Biochemist: The target has a phenylalanine on a beta strand, with antibody side chains gathered around it. It is a bacterial DUF2442 domain-containing protein, or possibly one domain of it, and the binder is an antibody Fv.

Target: MLHVTFASHLGGHRLHLCFNDGTAGDIDLATNLDGPIFEPLRNVEYFANFDLSGPTLEWPNGADFAPEYLRDLVLDSASVTHADG

Starting Fv: VH: QVQLVQSGGEVKKPGASVKVSCKASGYTSNPKGFSWVRQAPGQGLEWMGWINRKNGKTNYEQKFQGRVTMTTDTSTGTAYMELRSLTSDDTAVYYCARAEVTREEENTLQIMDVWGQGTTVTVSS VL: DIQLTQSPDSLAVSLGERATINCKSSQSLYDPEYEMNPLAWYQQKPGQPPKLLIYWASTRFSGVPDRFSGSGSGTDFTLTISSLQAEDVAVYYCQQSYSLPLTFGGGTKVDIK

Structure prediction before any mutation:
Amino acid sequence: MLHVTFASHLGGHRLHLCFNDGTAGDIDLATNLDGPIFEPLRNVEYFANFDLSGPTLEWPNGADFAPEYLRDLVLDSASVTHADG
Amino acid sequence: QVQLVQSGGEVKKPGASVKVSCKASGYTSNPKGFSWVRQAPGQGLEWMGWINRKNGKTNYEQKFQGRVTMTTDTSTGTAYMELRSLTSDDTAVYYCARAEVTREEENTLQIMDVWGQGTTVTVSS
Amino acid sequence: DIQLTQSPDSLAVSLGERATINCKSSQSLYDPEYEMNPLAWYQQKPGQPPKLLIYWASTRFSGVPDRFSGSGSGTDFTLTISSLQAEDVAVYYCQQSYSLPLTFGGGTKVDIK
Repeated sequence: MLHVTFASHLGGHRLHLCFNDGTAGDIDLATNLDGPIFEPLRNVEYFANFDLSGPTLEWPNGADFAPEYLRDLVLDSASVTHADG
Repeated sequence: QVQLVQSGGEVKKPGASVKVSCKASGYTSNPKGFSWVRQAPGQGLEWMGWINRKNGKTNYEQKFQGRVTMTTDTSTGTAYMELRSLTSDDTAVYYCARAEVTREEENTLQIMDVWGQGTTVTVSS
Repeated sequence: DIQLTQSPDSLAVSLGERATINCKSSQSLYDPEYEMNPLAWYQQKPGQPPKLLIYWASTRFSGVPDRFSGSGSGTDFTLTISSLQAEDVAVYYCQQSYSLPLTFGGGTKVDIK
């Protein structure tokens, strides 16, 4: 039931995401692109060509991420941001 | 990192046309669409219309219908807004904005998350 | 067309104090399909383009400080700056994307008292 409701490309491999539970924030996926299906996403132009037709981010080659995984990344980034501040 | 870069300012005479360009820089962009917003000196923001980048569908605010044409060049990622039959009332800063939508076919529920620097158009006799 | 009326037209607030800006819509902006209100808030400093602060009434965009918050539903919306900073001196606009044409409020100028 969790799904991504909005995604905005911020440059590089960074995204701003919003979820249907009201969670929102920024992530950087640069270090989360391991594996053959994610290899094309290392190219930023390809990465920027995501779509939100289903419950999560999807790329032309069928790569996606679980909504829960993405939300965990958002929440972890907020924690790191506070620690730096 | 994500930027929209607009063409430079222009001075026009009444009756002329102006065409403003707007390009996403770098690896920034597969935007769903572009909105155009203008701001006359000392005034608020006025939405002019938008264009869906993938299908070229446009929606214009009624006061501009017949005078405005919005287009995109999908090969370069550049959006264009042409305003014809200029009068002094068209003197303004013209902004493009990346318009992100929940569904690709939607023309409402837009979120204008990235804005260009603006293009000043001055119409004087 | 949906009219958005902002109040006040201007306000002066002491550094560190709360600023409150209201936006009233001529009709409800609640979208029952998406269960949200497509109302955004923008900040504009002199000589700069507008900058997105809040979308869908209450969600902060990337990089927007926690002191900015949005609230409201239906016809009445509020932007709150919980502790005004010097860099917050700007004009603030609400904007609806519920229906075409998209429309903006008239703006609220915020200054330091």

Structural biologist: That is the target's Phe6, which meets heavy-chain Glu100 and Ile111 and light-chain Tyr55 and Trp56. Nothing here comes from an assay: structures and effects on binding are all model predictions. Numbering is sequential along each chain, and residues without a chain label are the target's.

Biochemist: What happens with heavy-chain I111V and light-chain M36I?

Structural biologist: Computed binding goes up, and this variant becomes the baseline. The smaller CDR-H3 valine still rests against Phe6, while light-chain position 36 has no lasting contact before or after. Heavy-chain Thr102 and light-chain Trp56 gain hydrogen bonds to Thr5, though the latter leaves Cys18. The loops may settle better, but neither swap can be credited alone.

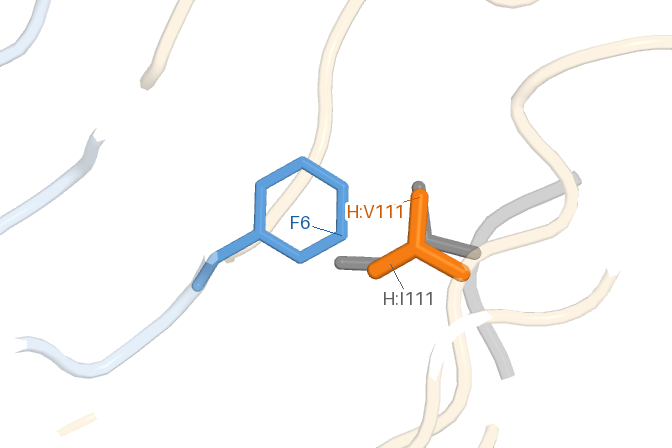
Heavy-chain I111V beside Phe6, with the old side chain gray, the new one orange and the target blue. The close-ups each come from a single predicted structure, whose polar contacts are dashed; the text goes by what most predictions agree on, which may be fewer bonds.

Biochemist: And heavy-chain N30R with light-chain Y34I?

Structural biologist: The variant is expected to be a weaker binder. In CDR-H1, the asparagine touches Ala48 and hydrogen-bonds to Asn49, whereas arginine only grazes Asn49, perhaps being too long. The light-chain swap removes just faint contacts with His3, Thr5 and Asn20.

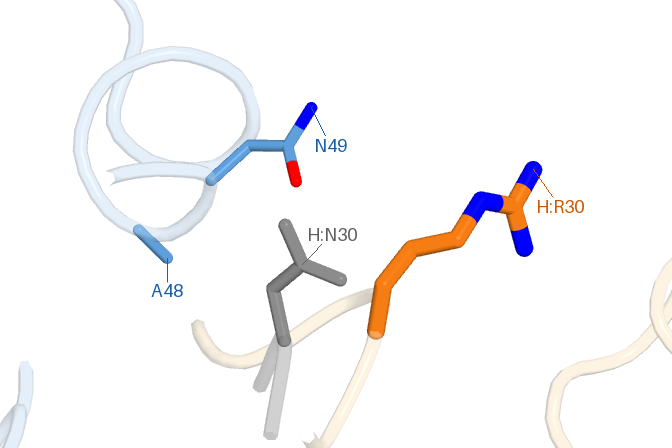
Heavy-chain N30R with Ala48 and Asn49.

Biochemist: What if heavy-chain N30R comes with heavy-chain E100L?

Structural biologist: The modelled interface deteriorates sharply. Arginine again loses the Asn49 bond. Leucine lies against Phe6 and Ser8, but lacks glutamate's polar tip. The steeper fall suggests that tip matters, although E100L is not isolated.

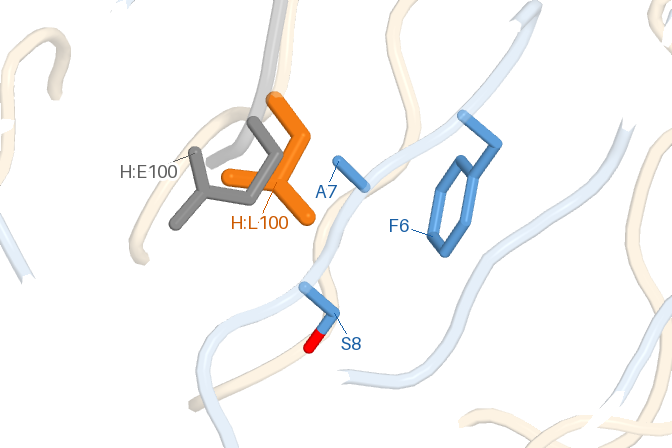
Heavy-chain E100L with Phe6, Ala7 and Ser8.

Biochemist: How about heavy-chain T28S and E100D?

Structural biologist: By the model, that variant is much less likely to bind. Serine gives up threonine's contact with Glu45 and just brushes His9. Aspartate keeps glutamate's charge and its Phe6 contact. Shorter reach could matter, but the contacts hardly explain so large a drop.

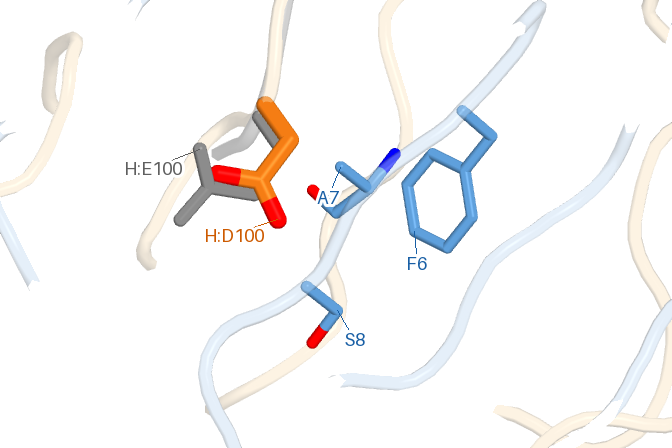
Heavy-chain E100D with Phe6, Ala7 and Ser8.

Biochemist: What do light-chain F61V and S62G do in CDR-L2?

Structural biologist: Computed binding plunges, and the model cannot place the antibody reliably. In the baseline, the phenylalanine covers Phe6, Ser8 and His16, while the serine touches Leu10 and His16 and hydrogen-bonds to Asp26. Trimming both probably removes too much of the surface that meets the sheet.

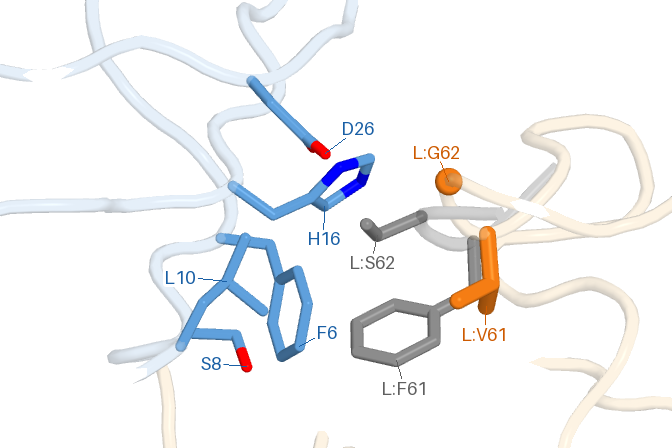
Light-chain F61V and S62G laid onto the earlier pose, with Phe6, Ser8, Leu10, His16 and Asp26.

Biochemist: And heavy-chain K32R with light-chain Y55I?

Structural biologist: A far weaker binder is expected. Arginine preserves lysine's salt bridge with Asp51, so suspicion falls on the framework tyrosine. It lies across Phe6, His16 and Cys18 and hydrogen-bonds to His16. Isoleucine, lacking ring and hydroxyl, loses His16 altogether. Heavy-chain Arg98 also loses its bond to the His9 backbone.

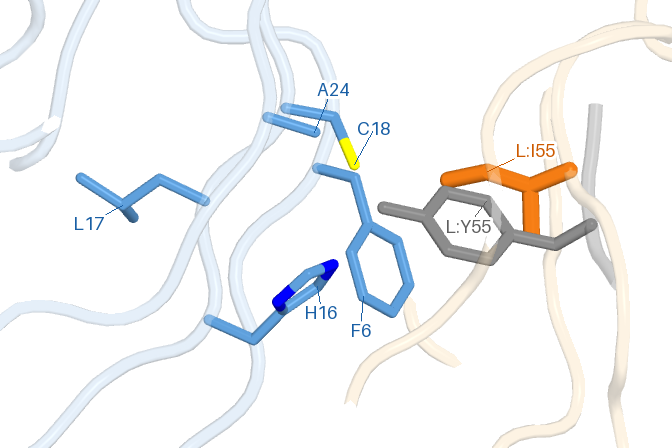
Light-chain Y55I with Phe6, His16 and Cys18.

Biochemist: What about heavy-chain Y27L with light-chain Y55G?

Structural biologist: The modelled interface deteriorates badly, leaving no trustworthy pose. The heavy-chain tyrosine normally leans on His9 and Val44, and leucine offers less surface there. Glycine removes the whole light-chain side chain that spans Phe6, His16 and Cys18. Either loss could contribute.

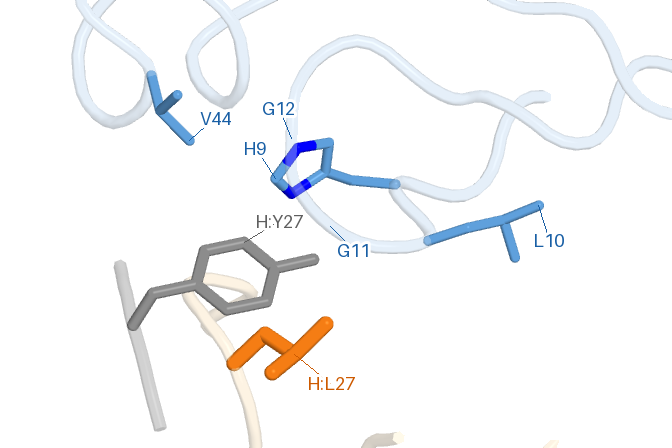
Heavy-chain Y27L with His9, Gly12 and Val44.

Biochemist: How do heavy-chain K32E and D113I fare?

Structural biologist: Computed binding goes down. Reversing lysine's charge breaks the salt bridge with Asp51. Isoleucine retains aspartate's contact with Phe6 but cannot hydrogen-bond to Ser8, and heavy-chain Arg98 lets go of Ser8 and the His9 backbone. The aspartate may hold that arginine in position.

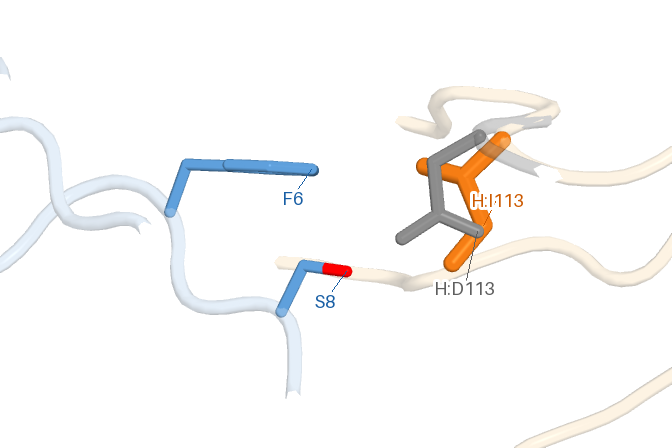
Heavy-chain D113I with Phe6 and Ser8.

Biochemist: And heavy-chain E104L with light-chain Y34F?

Structural biologist: This one is less likely to bind, by the model. Leucine removes a negative charge near Asp51, which might seem helpful, but makes no lasting contact, and the salt bridge from heavy-chain Lys32 disappears. Phenylalanine settles against His3, which tyrosine only skims, apparently without compensating.

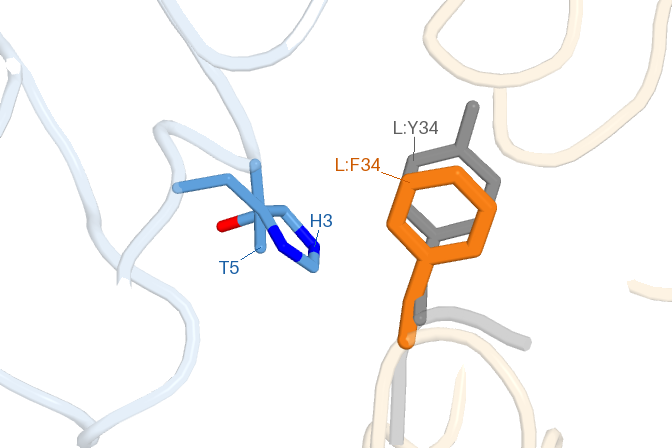
Light-chain Y34F with His3 and Thr5.

Biochemist: What comes of heavy-chain A99V with light-chain T59I?

Structural biologist: The modelled interface improves, making this the baseline. Heavy-chain position 99 stays clear of the target. In CDR-L2, threonine scarcely reaches Cys18 and Ala24, while isoleucine sits against Cys18, as does light-chain Trp56 again. Heavy-chain Glu100 adds a Ser8 contact. Better nonpolar cover may outweigh losing the newer Thr5 hydrogen bonds and the salt bridge from heavy-chain Lys32.

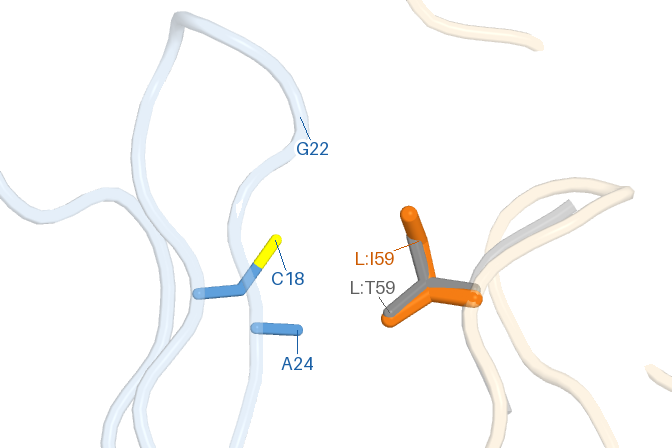
Light-chain T59I with Cys18, Gly22 and Ala24.

Biochemist: What about heavy-chain V111I with light-chain F61M?

Structural biologist: Computed binding falls steeply. The restored isoleucine touches Phe6 just as valine does. Methionine keeps phenylalanine's His16 contact but loses Ser8, and light-chain Ile59 comes off Cys18. A flexible chain seems a poor substitute for the flat ring, though the reversion may share the cost.

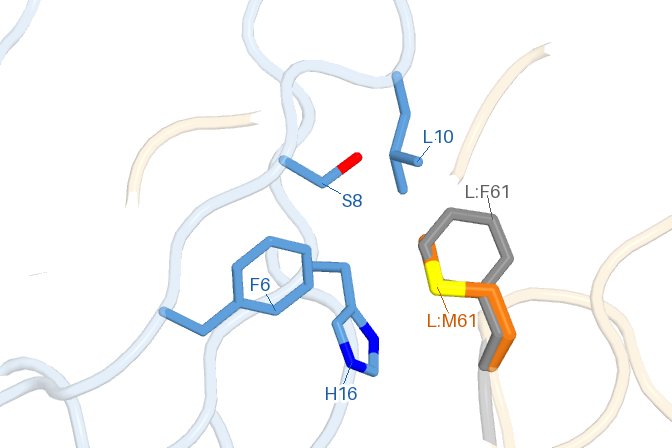
Light-chain F61M with Phe6, Ser8 and His16.

Biochemist: And heavy-chain E100D with light-chain F61P?

Structural biologist: The model makes binding far less likely, and the antibody docks differently. In this baseline, the glutamate lies along Phe6 and Ser8 and hydrogen-bonds to the His9 backbone. Aspartate ends up at Pro36 and Ile37, bonding to the latter's backbone, while proline holds neither Ser8 nor His16. Both swaps plausibly loosen the original grip.

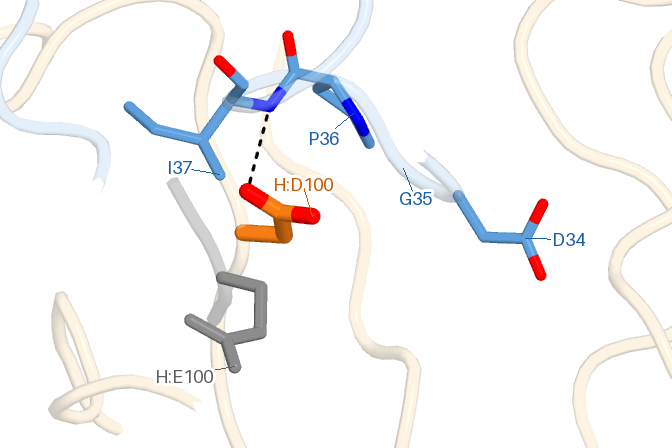
Heavy-chain E100D near Pro36 and Ile37, with the old binder laid onto the new pose.

Biochemist: How about heavy-chain D113L with light-chain S62R?

Structural biologist: We expect a much weaker binder, with a shifted pose. Arginine replaces serine's hydrogen bond to Asp26 with a salt bridge, but approaches the like-charged Arg14. Leucine trades the Ser8 bond for contact with Phe6. As with isoleucine there, heavy-chain Arg98 loses Ser8 and His9, again suggesting that the aspartate supports it.

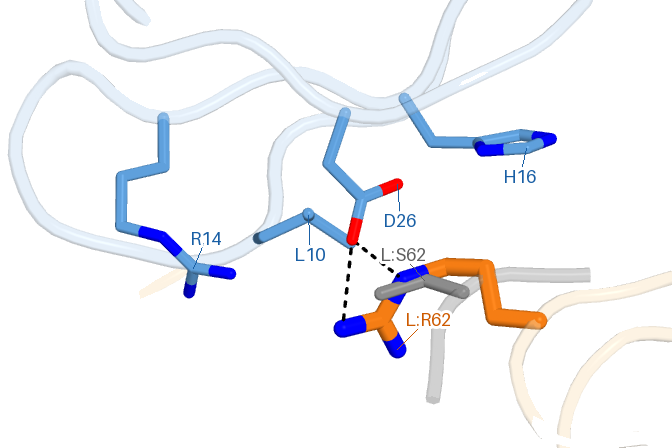
Light-chain S62R with Leu10, Arg14, His16 and Asp26.

Biochemist: What do heavy-chain V101R and Q110L do in CDR-H3?

Structural biologist: Computed binding rises, and both join the baseline. Valine touches Phe50, Asp51 and Leu52. Arginine keeps the Phe50 contact and the backbone pairing with Ala7, and adds hydrogen bonds to the Ala48 and Phe50 backbones, whose carbonyls suit its long donor side chain. Heavy-chain Arg103 also bonds to the Gly54 backbone. Heavy-chain position 110 has no lasting contact either way, but could help indirectly.

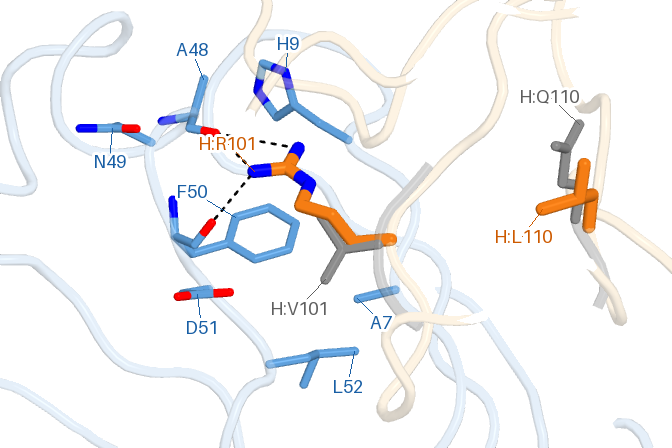
Heavy-chain V101R and Q110L with Ala7, Ala48, Phe50 and Asp51.

Biochemist: And heavy-chain K54R with light-chain S62G?

Structural biologist: The modelled interface deteriorates. In CDR-H2, arginine maintains lysine's salt bridge with Asp51. Glycine loses serine's Leu10 contact and Asp26 bond, and new backbone bonds from this loop to His16 and Asp26 seem not to make up for that. The drop is milder than when S62G accompanies F61V, hinting that the ring matters more, though the baselines differ.

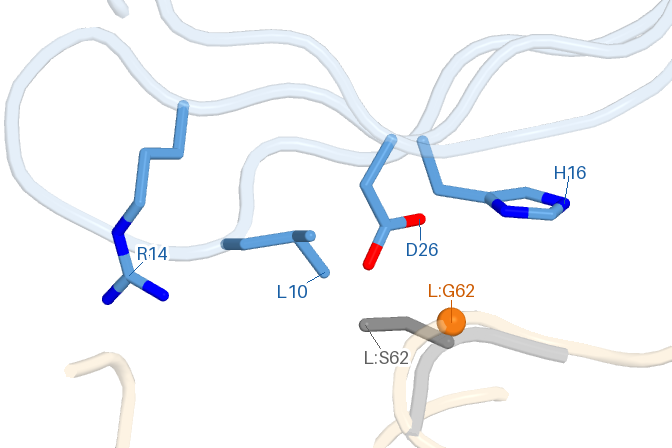
Light-chain S62G with Leu10, His16 and Asp26.

Biochemist: What about light-chain Y55E and S58F?

Structural biologist: Computed binding drops a long way. Glutamate still touches Phe6 and hydrogen-bonds to His16, but loses tyrosine's snug fit against His16 and Cys18, so the bond alone appears insufficient. Light-chain Trp56 also leaves Thr5. The phenylalanine, replacing a serine with no lasting contact, merely brushes Gly22.

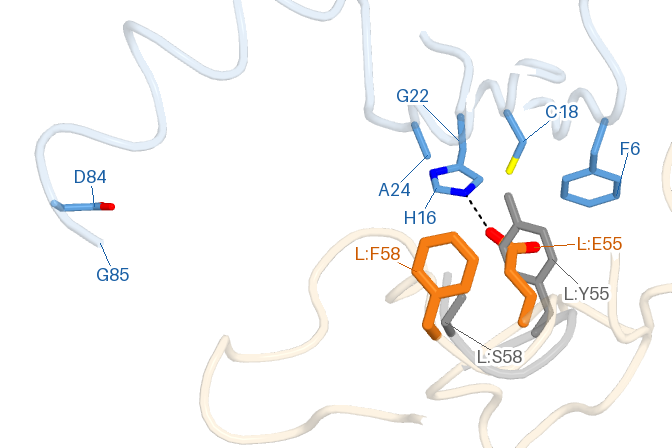
Light-chain Y55E and S58F with Phe6, His16, Cys18 and Gly22.

Biochemist: And heavy-chain N30T with N55D?

Structural biologist: Predicted binding is essentially unchanged, so the baseline stays. Threonine preserves asparagine's contact and hydrogen bond with Asn49 and adds a bond to the Ala48 backbone. Unlike arginine, a short polar residue seems to fit. Heavy-chain position 55 stays out of contact.

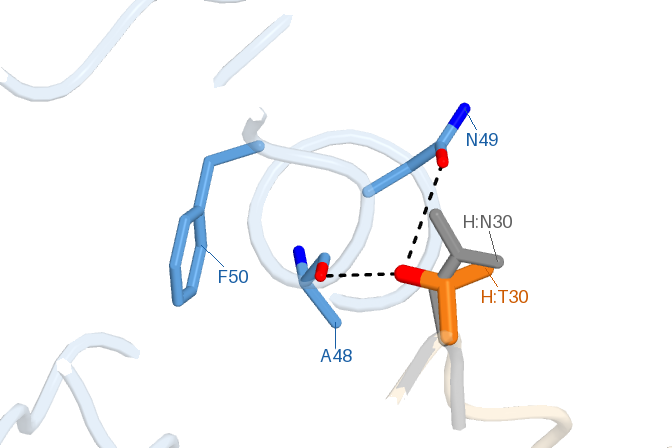
Heavy-chain N30T with Ala48, Asn49 and Phe50.

Biochemist: Which design comes out best?

Structural biologist: The one carrying heavy-chain A99V, V101R, Q110L and I111V with light-chain M36I and T59I. It is predicted to be a far stronger binder than the start, with a confidently modelled interface.

Final Fv: VH: QVQLVQSGGEVKKPGASVKVSCKASGYTSNPKGFSWVRQAPGQGLEWMGWINRKNGKTNYEQKFQGRVTMTTDTSTGTAYMELRSLTSDDTAVYYCARVERTREEENTLLVMDVWGQGTTVTVSS VL: DIQLTQSPDSLAVSLGERATINCKSSQSLYDPEYEINPLAWYQQKPGQPPKLLIYWASIRFSGVPDRFSGSGSGTDFTLTISSLQAEDVAVYYCQQSYSLPLTFGGGTKVDIK

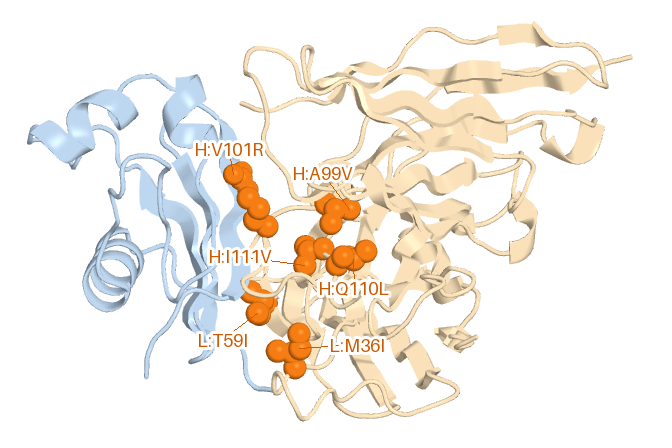
The final complex, with the target pale blue, the binder pale orange and side chains that differ from the start as orange spheres.

Biochemist: So what does this target want from a binder?

Structural biologist: With the caution that swaps come in pairs, the predictions favor aromatic and nonpolar cover over Phe6, His16 and Cys18, from light-chain Tyr55, Trp56, Ile59 and Phe61 and heavy-chain Val111. Around Ser8 and His9 they favor the polar set of heavy-chain Arg98, Glu100 and Asp113. Heavy-chain Arg101 and Arg103 pair backbone to backbone with Ala7 and Thr5, and also bond to the target's backbone at Ala48, Phe50 and Gly54.

At the edges, they favor small hydrogen-bonding residues at heavy-chain 30 for Asn49 and light-chain 62 for Asp26, and a positive charge facing Asp51, such as heavy-chain Lys54. They argue against replacing the rings at light-chain 55 and 61, shortening heavy-chain Glu100, making it or heavy-chain Asp113 nonpolar, and putting arginine at heavy-chain 30 or light-chain 62.